The target was a 4-vinyl reductase 4VR domain-containing protein from Polyangiaceae.

Target sequence: MQRFSRHAPLDLRPQADPGMEDRSGPVLTLGAVFTMLVTVGGEDVPAEIRAACRHIEADAWYLGQDLETILSKLEDQDPELPELVGRNIYFMFRTQLHGLGIKTPSDFVLQLPSMWTFATRGDSGTWRTSMRGERHAIVESRQPFNCQFEVGGLRGFIEALDGYDVEIAHTTCVRRGDPFCTFDTRWQE

Starting minibinder sequence: YYLLYLIEKLEEAAESSGGKNYEEKMKEARKLLKEAEKEDDPELRQEYKTMLSYIIFFLFMFR

All structures and all effects on binding described here were computed predictions, not measurements.

## Mutant 1: F57I/F58Y

F57I/F58Y altered adjacent rings on the binder's helix 3. F57 had lain against target V33, M36, Y90, F93 and A119, and F58 against target F93, Q96 and L100. The mutant was expected to bind less avidly than the starting design, which remained the incumbent.

I57 reached target A32 but lost Y90 and A119, while Y58 lost F93. Binder M61 and F62 also shed contacts, suggesting that the end of the helix sat less snugly, though either edit could have caused this.

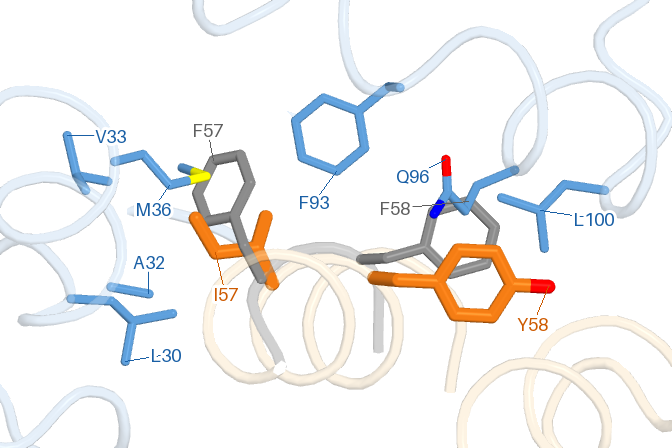
F57I/F58Y near target M36, F93 and Q96, with old side chains in gray, new ones in orange and target residues in blue. Dashes in these pictures mark polar contacts in a single prediction; the text goes by what most predictions agree on, which may be fewer bonds.

## Mutant 2: R30K/F57L

R30K/F57L replaced the helix 2 arginine that formed a salt bridge with target D59, along with the F57 ring. Our model suggested that the pair did not appreciably affect recognition of the target, and the incumbent stayed.

K30 still touched D59, without the salt bridge. L57 kept target V33, M36 and F93 but not Y90 or A119. Apparently neither the salt bridge nor the full reach of the ring was essential.

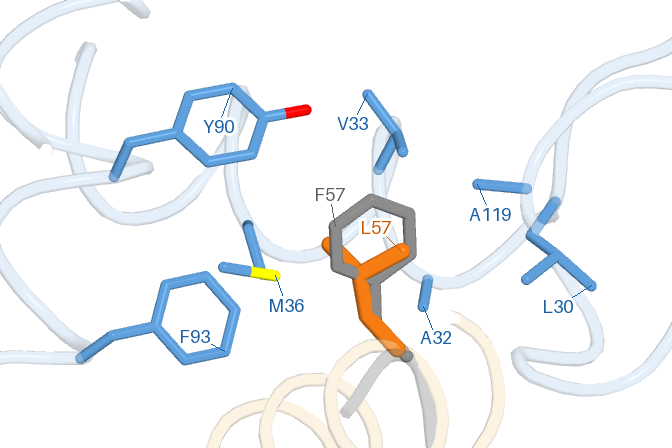
F57L among target V33, M36, Y90, F93 and A119.

## Mutant 3: Y54F/M61Q

Y54F/M61Q changed two helix 3 residues: Y54, which rested on target M36, M92 and F93, and M61, which met target F93, M115 and F157. Basically, the edits pushed predicted binding downward.

F54 kept the tyrosine's partners, whereas Q61 only grazed target L100, M115, F118 and A119. The likelier cost was therefore at position 61, where a polar amide replaced methionine in hydrophobic surroundings.

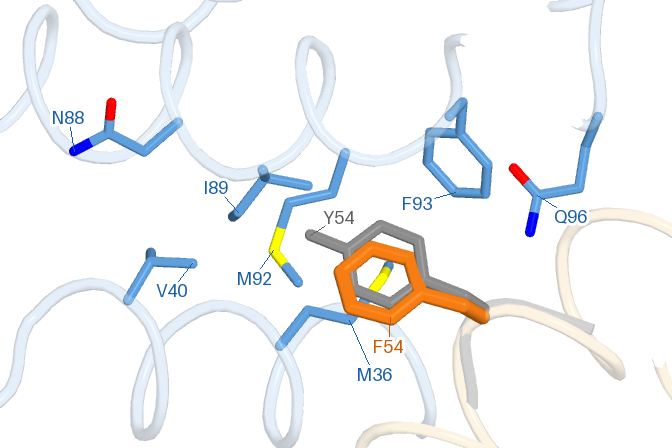
Y54F beside target M36, M92 and F93.

## Mutant 4: E37M/S53G

E37M/S53G replaced a helix 2 glutamate with no lasting target contact and a helix 3 serine that sat against target A32 and T35. This binder was predicted to hold the target less avidly than the incumbent.

M37 found no stable partner, and G53 merely brushed target A32 and A58. Binder R45 also came near the like-charged target R54. Glycine may have left a gap and made the helix more flexible.

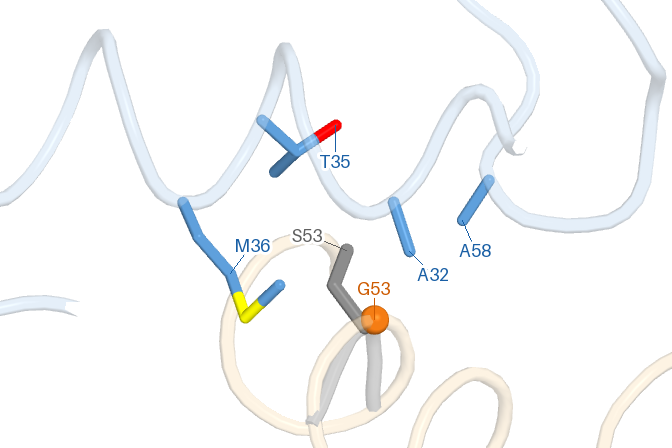
S53G with target A32, T35 and A58.

## Mutant 5: S53Y/F57W

S53Y/F57W enlarged both the serine facing target A32 and T35 and the ring lying among target V33, M36, Y90, F93 and A119. Our model suggested that this severely hindered recognition.

The binder could not be placed reliably, so no new contacts could be read. A plausible explanation was that tyrosine needed more room than position 53 offered, although tryptophan may have added to the crowding.

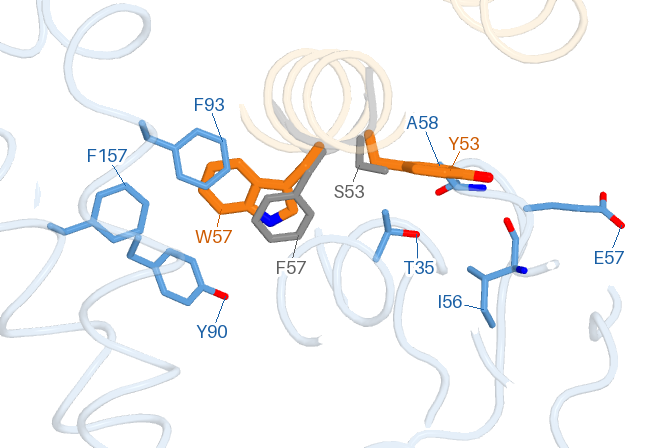
S53Y/F57W laid onto the incumbent's pose, with target T35, A58, Y90 and F93.

## Mutant 6: S53D/Y54G

S53D/Y54G put a carboxylate where serine had met target A32 and T35, and removed the ring that had covered target M36, M92 and F93. The pair drove computed binding sharply downward.

No dependable bound arrangement emerged. Burying a charge is costly, and glycine cannot replace a ring's hydrophobic surface, so both edits may have contributed.

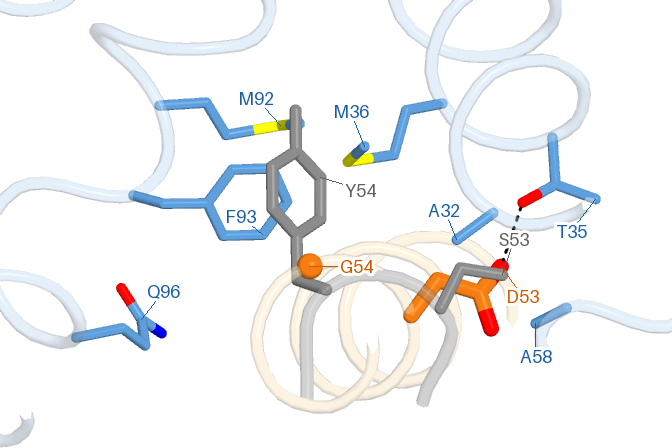
S53D/Y54G with target A32, T35, M36, M92 and F93.

## Mutant 7: F57W/M61W

F57W/M61W put tryptophan at two helix 3 positions that shared target F93, with M61 also touching target M115 and F157. The mutant was expected to bind less avidly than the incumbent.

W57 retained the old ring's partners except target A119. W61 touched M115 and A119 but lost F93 and F157. Two rigid indoles a helical turn apart were probably hard to fit into the same patch.

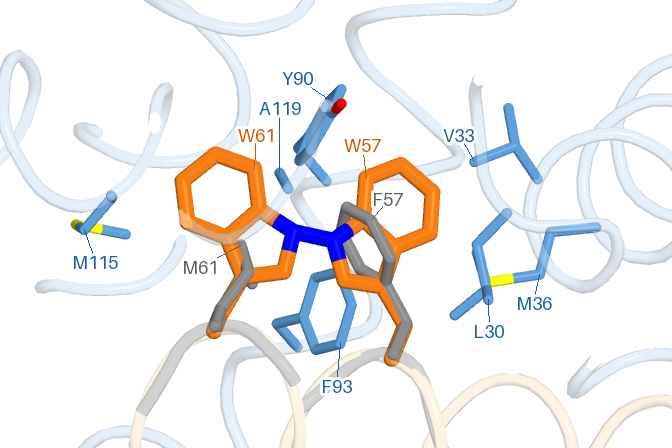
F57W/M61W among target Y90, F93, M115 and A119.

## Mutant 8: I56L/F57I

I56L/F57I reshaped the helix 3 side chain resting on target A58 and D59, and replaced the adjacent ring that reached target Y90 and A119. According to our model, the edits hindered recognition.

L56 kept the same partners. I57 touched target A32, V33, M36 and F93 but fell short of Y90 and A119. Leucine had given up those same contacts in mutant 2 without evident cost, so isoleucine's branching near the backbone may have been the difficulty here.

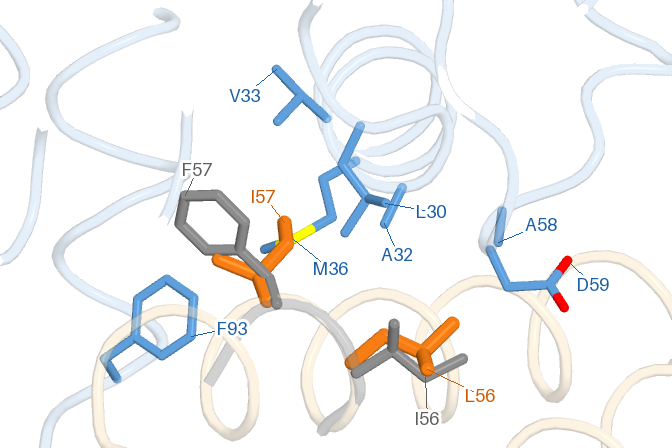
I56L/F57I with target A32, M36, A58, D59 and F93.

## Mutant 9: Y54D/F57Y

Y54D/F57Y changed two binder rings that both touched target M36 and F93, making one an acid and giving the other a hydroxyl. Basically, this sent modelled binding far downward.

The complex was too uncertain for contacts to be assigned. Aspartate was probably a poor match for the nonpolar target M36, M92 and F93, but its effect could not be separated from that of Y57.

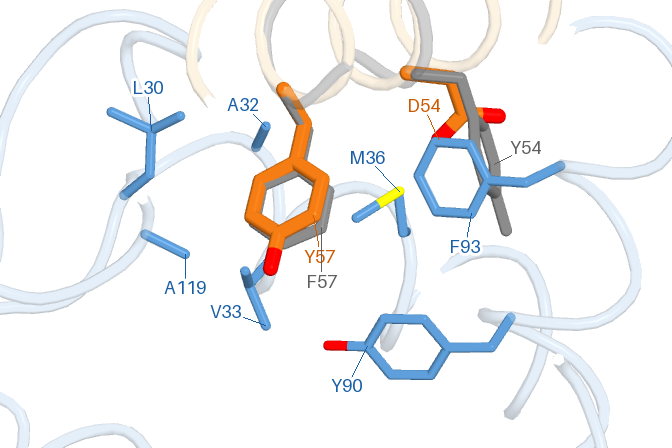
Y54D/F57Y superimposed on the incumbent's pose, with target V33, M36, Y90 and F93.

## Mutant 10: S53A/Y54V

S53A/Y54V removed the hydroxyl facing target A32 and T35, and shrank the side chain on target M36, M92 and F93. This binder was predicted to bind more avidly than the incumbent and took its place, carrying both edits forward.

A53 and V54 kept their predecessors' partners. Target R54 gained a salt bridge with binder E37 and contact with binder R45, despite the latter's like charge. Compact nonpolar side chains may have let the helix settle more comfortably, though neither edit was tested alone.

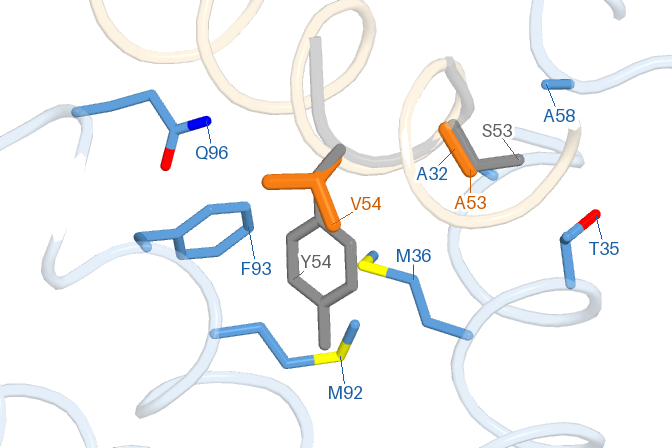
S53A/Y54V with target A32, T35, M36, M92 and F93.

## Mutant 11: E11D/A53R

E11D/A53R shortened a helix 1 glutamate that hydrogen-bonded to target Q96, and replaced the new alanine against target A32 and T35. Our model suggested that the pair greatly impaired recognition.

No trustworthy placement was found. A long, charged arginine probably could not fit where alanine had sat, and the shorter D11 may also have struggled to reach Q96.

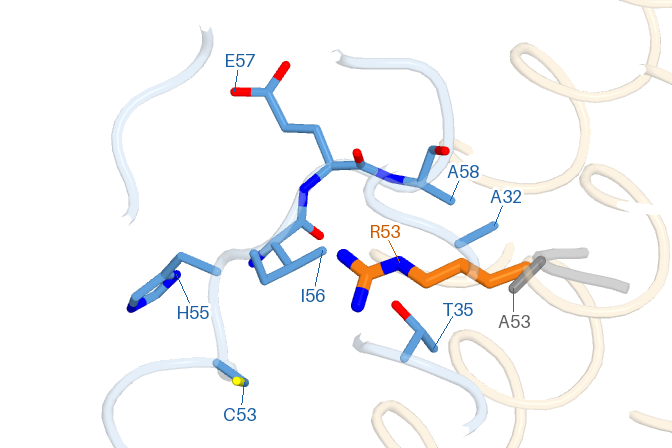
A53R laid onto the incumbent's pose, near target A32, T35 and A58.

## Mutant 12: A53M/F60T

A53M/F60T lengthened the side chain facing target A32 and T35, and replaced a helix 3 ring that lay on target L30 and W61. Together they pushed predicted binding steeply downward.

Again the binder's position was unresolved. Because methionine is uncharged, the result fitted a size limit at position 53, although losing hydrophobic surface at position 60 could also have mattered.

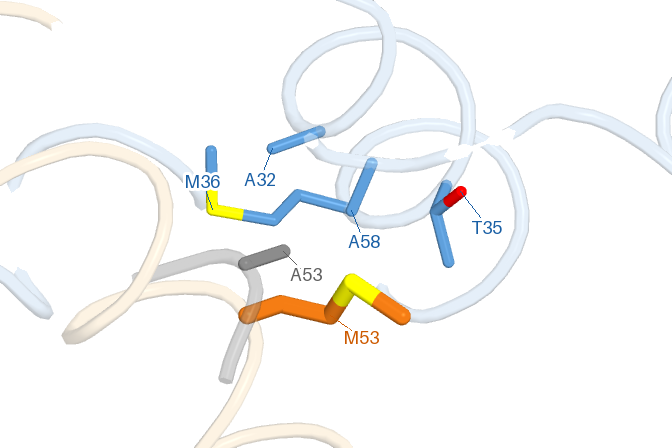
A53M beside target A32, T35, M36 and A58.

## Mutant 13: S17Y/M61Y

S17Y/M61Y placed tyrosines on helix 1, where S17 had skimmed target L100, and on helix 3, where M61 had contacted target F93 and M115. The mutant was expected to bind less avidly than the incumbent.

Y17 made no persistent contact. Y61 traded methionine's partners for target A119, which binder F57 lost. The new ring seemed to compete with its neighbor instead of filling methionine's place.

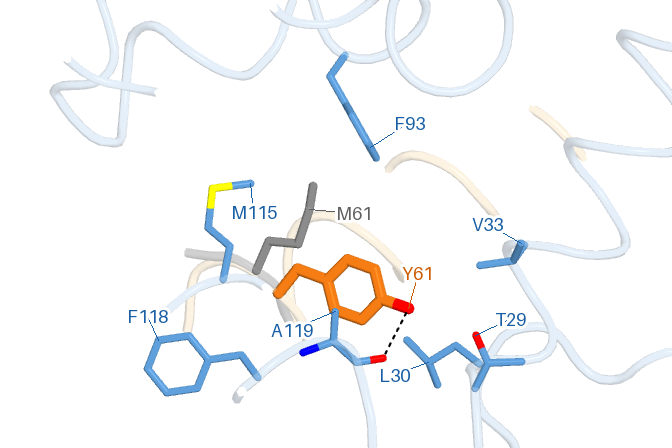
M61Y with target F93, M115, F118 and A119.

## Mutant 14: L33M/F57Q

L33M/F57Q changed a helix 2 leucine in glancing contact with target A58, and the ring now touching target L30, V33, M36, Y90, F93 and A119. Our model suggested that recognition was essentially unaffected, and the edits were not kept.

M33 touched A58 just as lightly, while Q57 retained L30, M36 and F93. Glutamine's methylene groups may have supplied enough packing, another sign that position 57 did not require a ring.

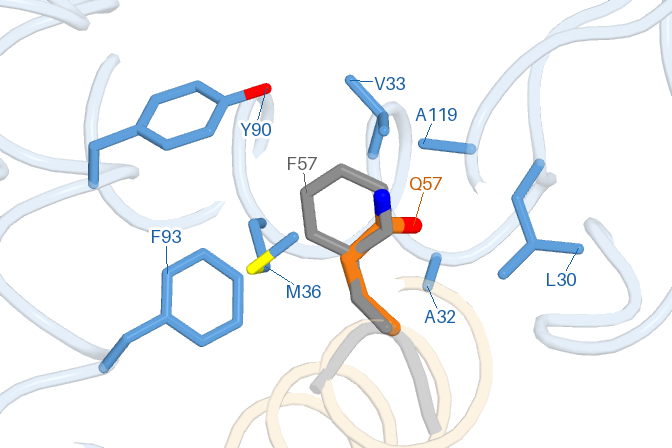
F57Q among target L30, M36, Y90 and F93.

## Mutant 15: E15A/F60I

E15A/F60I trimmed a helix 1 glutamate lying against target T95 and Q96, and replaced the ring on target L30 and W61. Basically, the pair pushed predicted binding upward, and this mutant became the incumbent.

A15 kept only Q96, and I60 only L30, so the contacts did not explain the gain. Alanine may have stabilized helix 1 or spared the cost of partly burying a charge, but the credit could not be assigned to either edit.

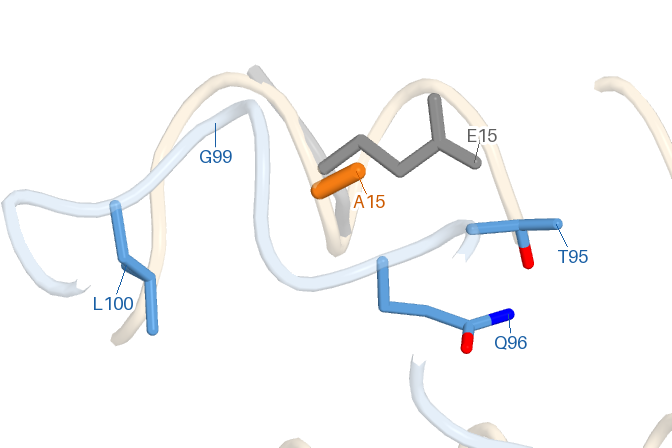
E15A near target T95 and Q96.

## Mutant 16: S16Y/M61F

S16Y/M61F replaced a helix 1 serine with no regular target partner, and the methionine on target F93 and M115. This binder was predicted to bind less avidly than the new incumbent.

Y16 only brushed target G99. F61 met target M115, A119 and F157 but not F93. Meanwhile binder F62 lost M115 and F157, and binder L33 lost target A58. The added ring may have gained its contacts at a neighbor's expense.

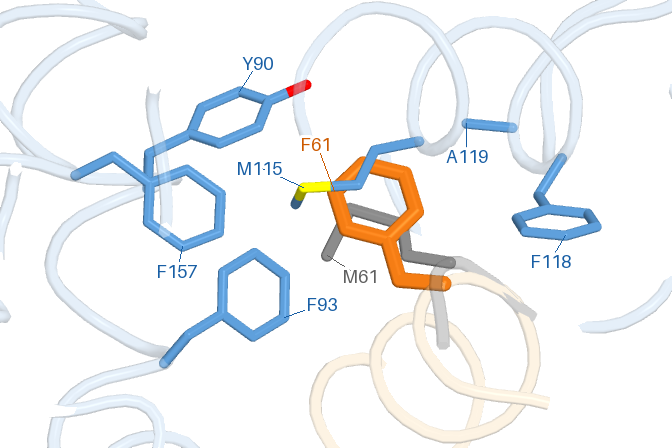
M61F with target F93, M115, A119 and F157.

## Mutant 17: E8K/M61F

E8K/M61F reversed the charge of a helix 1 residue lacking any sustained target contact, and again replaced the methionine touching target F93 and M115. Our model suggested that the combination hindered recognition.

K8 remained without a partner. F61 reached target Y90, M115, A119 and F157, and binder I60 gained target F118, but binder E37 and R45 lost their salt bridge and packing with target R54. Both M61F mutants lost the contact from position 61 to F93, which pointed to the shared edit as the likely cause.

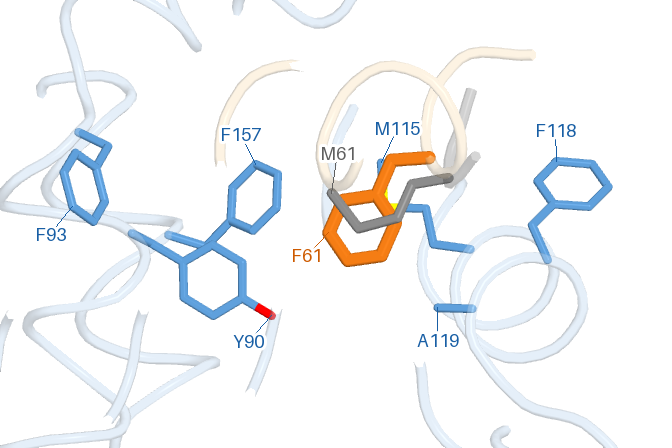
M61F among target Y90, F93, M115, F118 and F157.

## The final design and the target's preferences

The best design was mutant 15, carrying E15A/S53A/Y54V/F60I, and its predicted binding was far better than that of the starting design.

Final sequence: YYLLYLIEKLEEAAASSGGKNYEEKMKEARKLLKEAEKEDDPELRQEYKTMLAVIIFFLIMFR

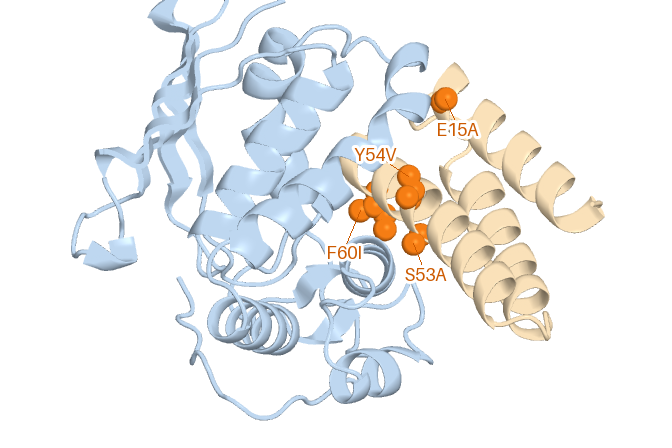
The final complex, with the target in pale blue, the binder in pale orange and the side chains changed from the start as orange spheres.

The predictions favored a largely hydrophobic face on binder helix 3, with V54, F57, F58 and M61 gathered around target F93, and F62 against target L97, I102, M115 and F157. Polar contacts supported it: binder E11 with target Q96, binder Q46 and T50 with target T39, binder E37 and K49 with target R54, and the apparently dispensable salt bridge from binder R30 to target D59.

Because edits came in pairs, the preferences of single binder positions remained inferences. The predictions favored a very small side chain at 53, with alanine in the best design, and a hydrophobic one at 54, where valine sufficed. Position 57 accepted phenylalanine, leucine or glutamine, while 61 did best with flexible, nonpolar methionine. Alanine at 15 and isoleucine at 60 were favored together. The choices to avoid, on this computed evidence, were glycine, charge or bulk at 53, glycine or aspartate at 54, isoleucine or larger rings at 57, and glutamine or aromatic side chains at 61.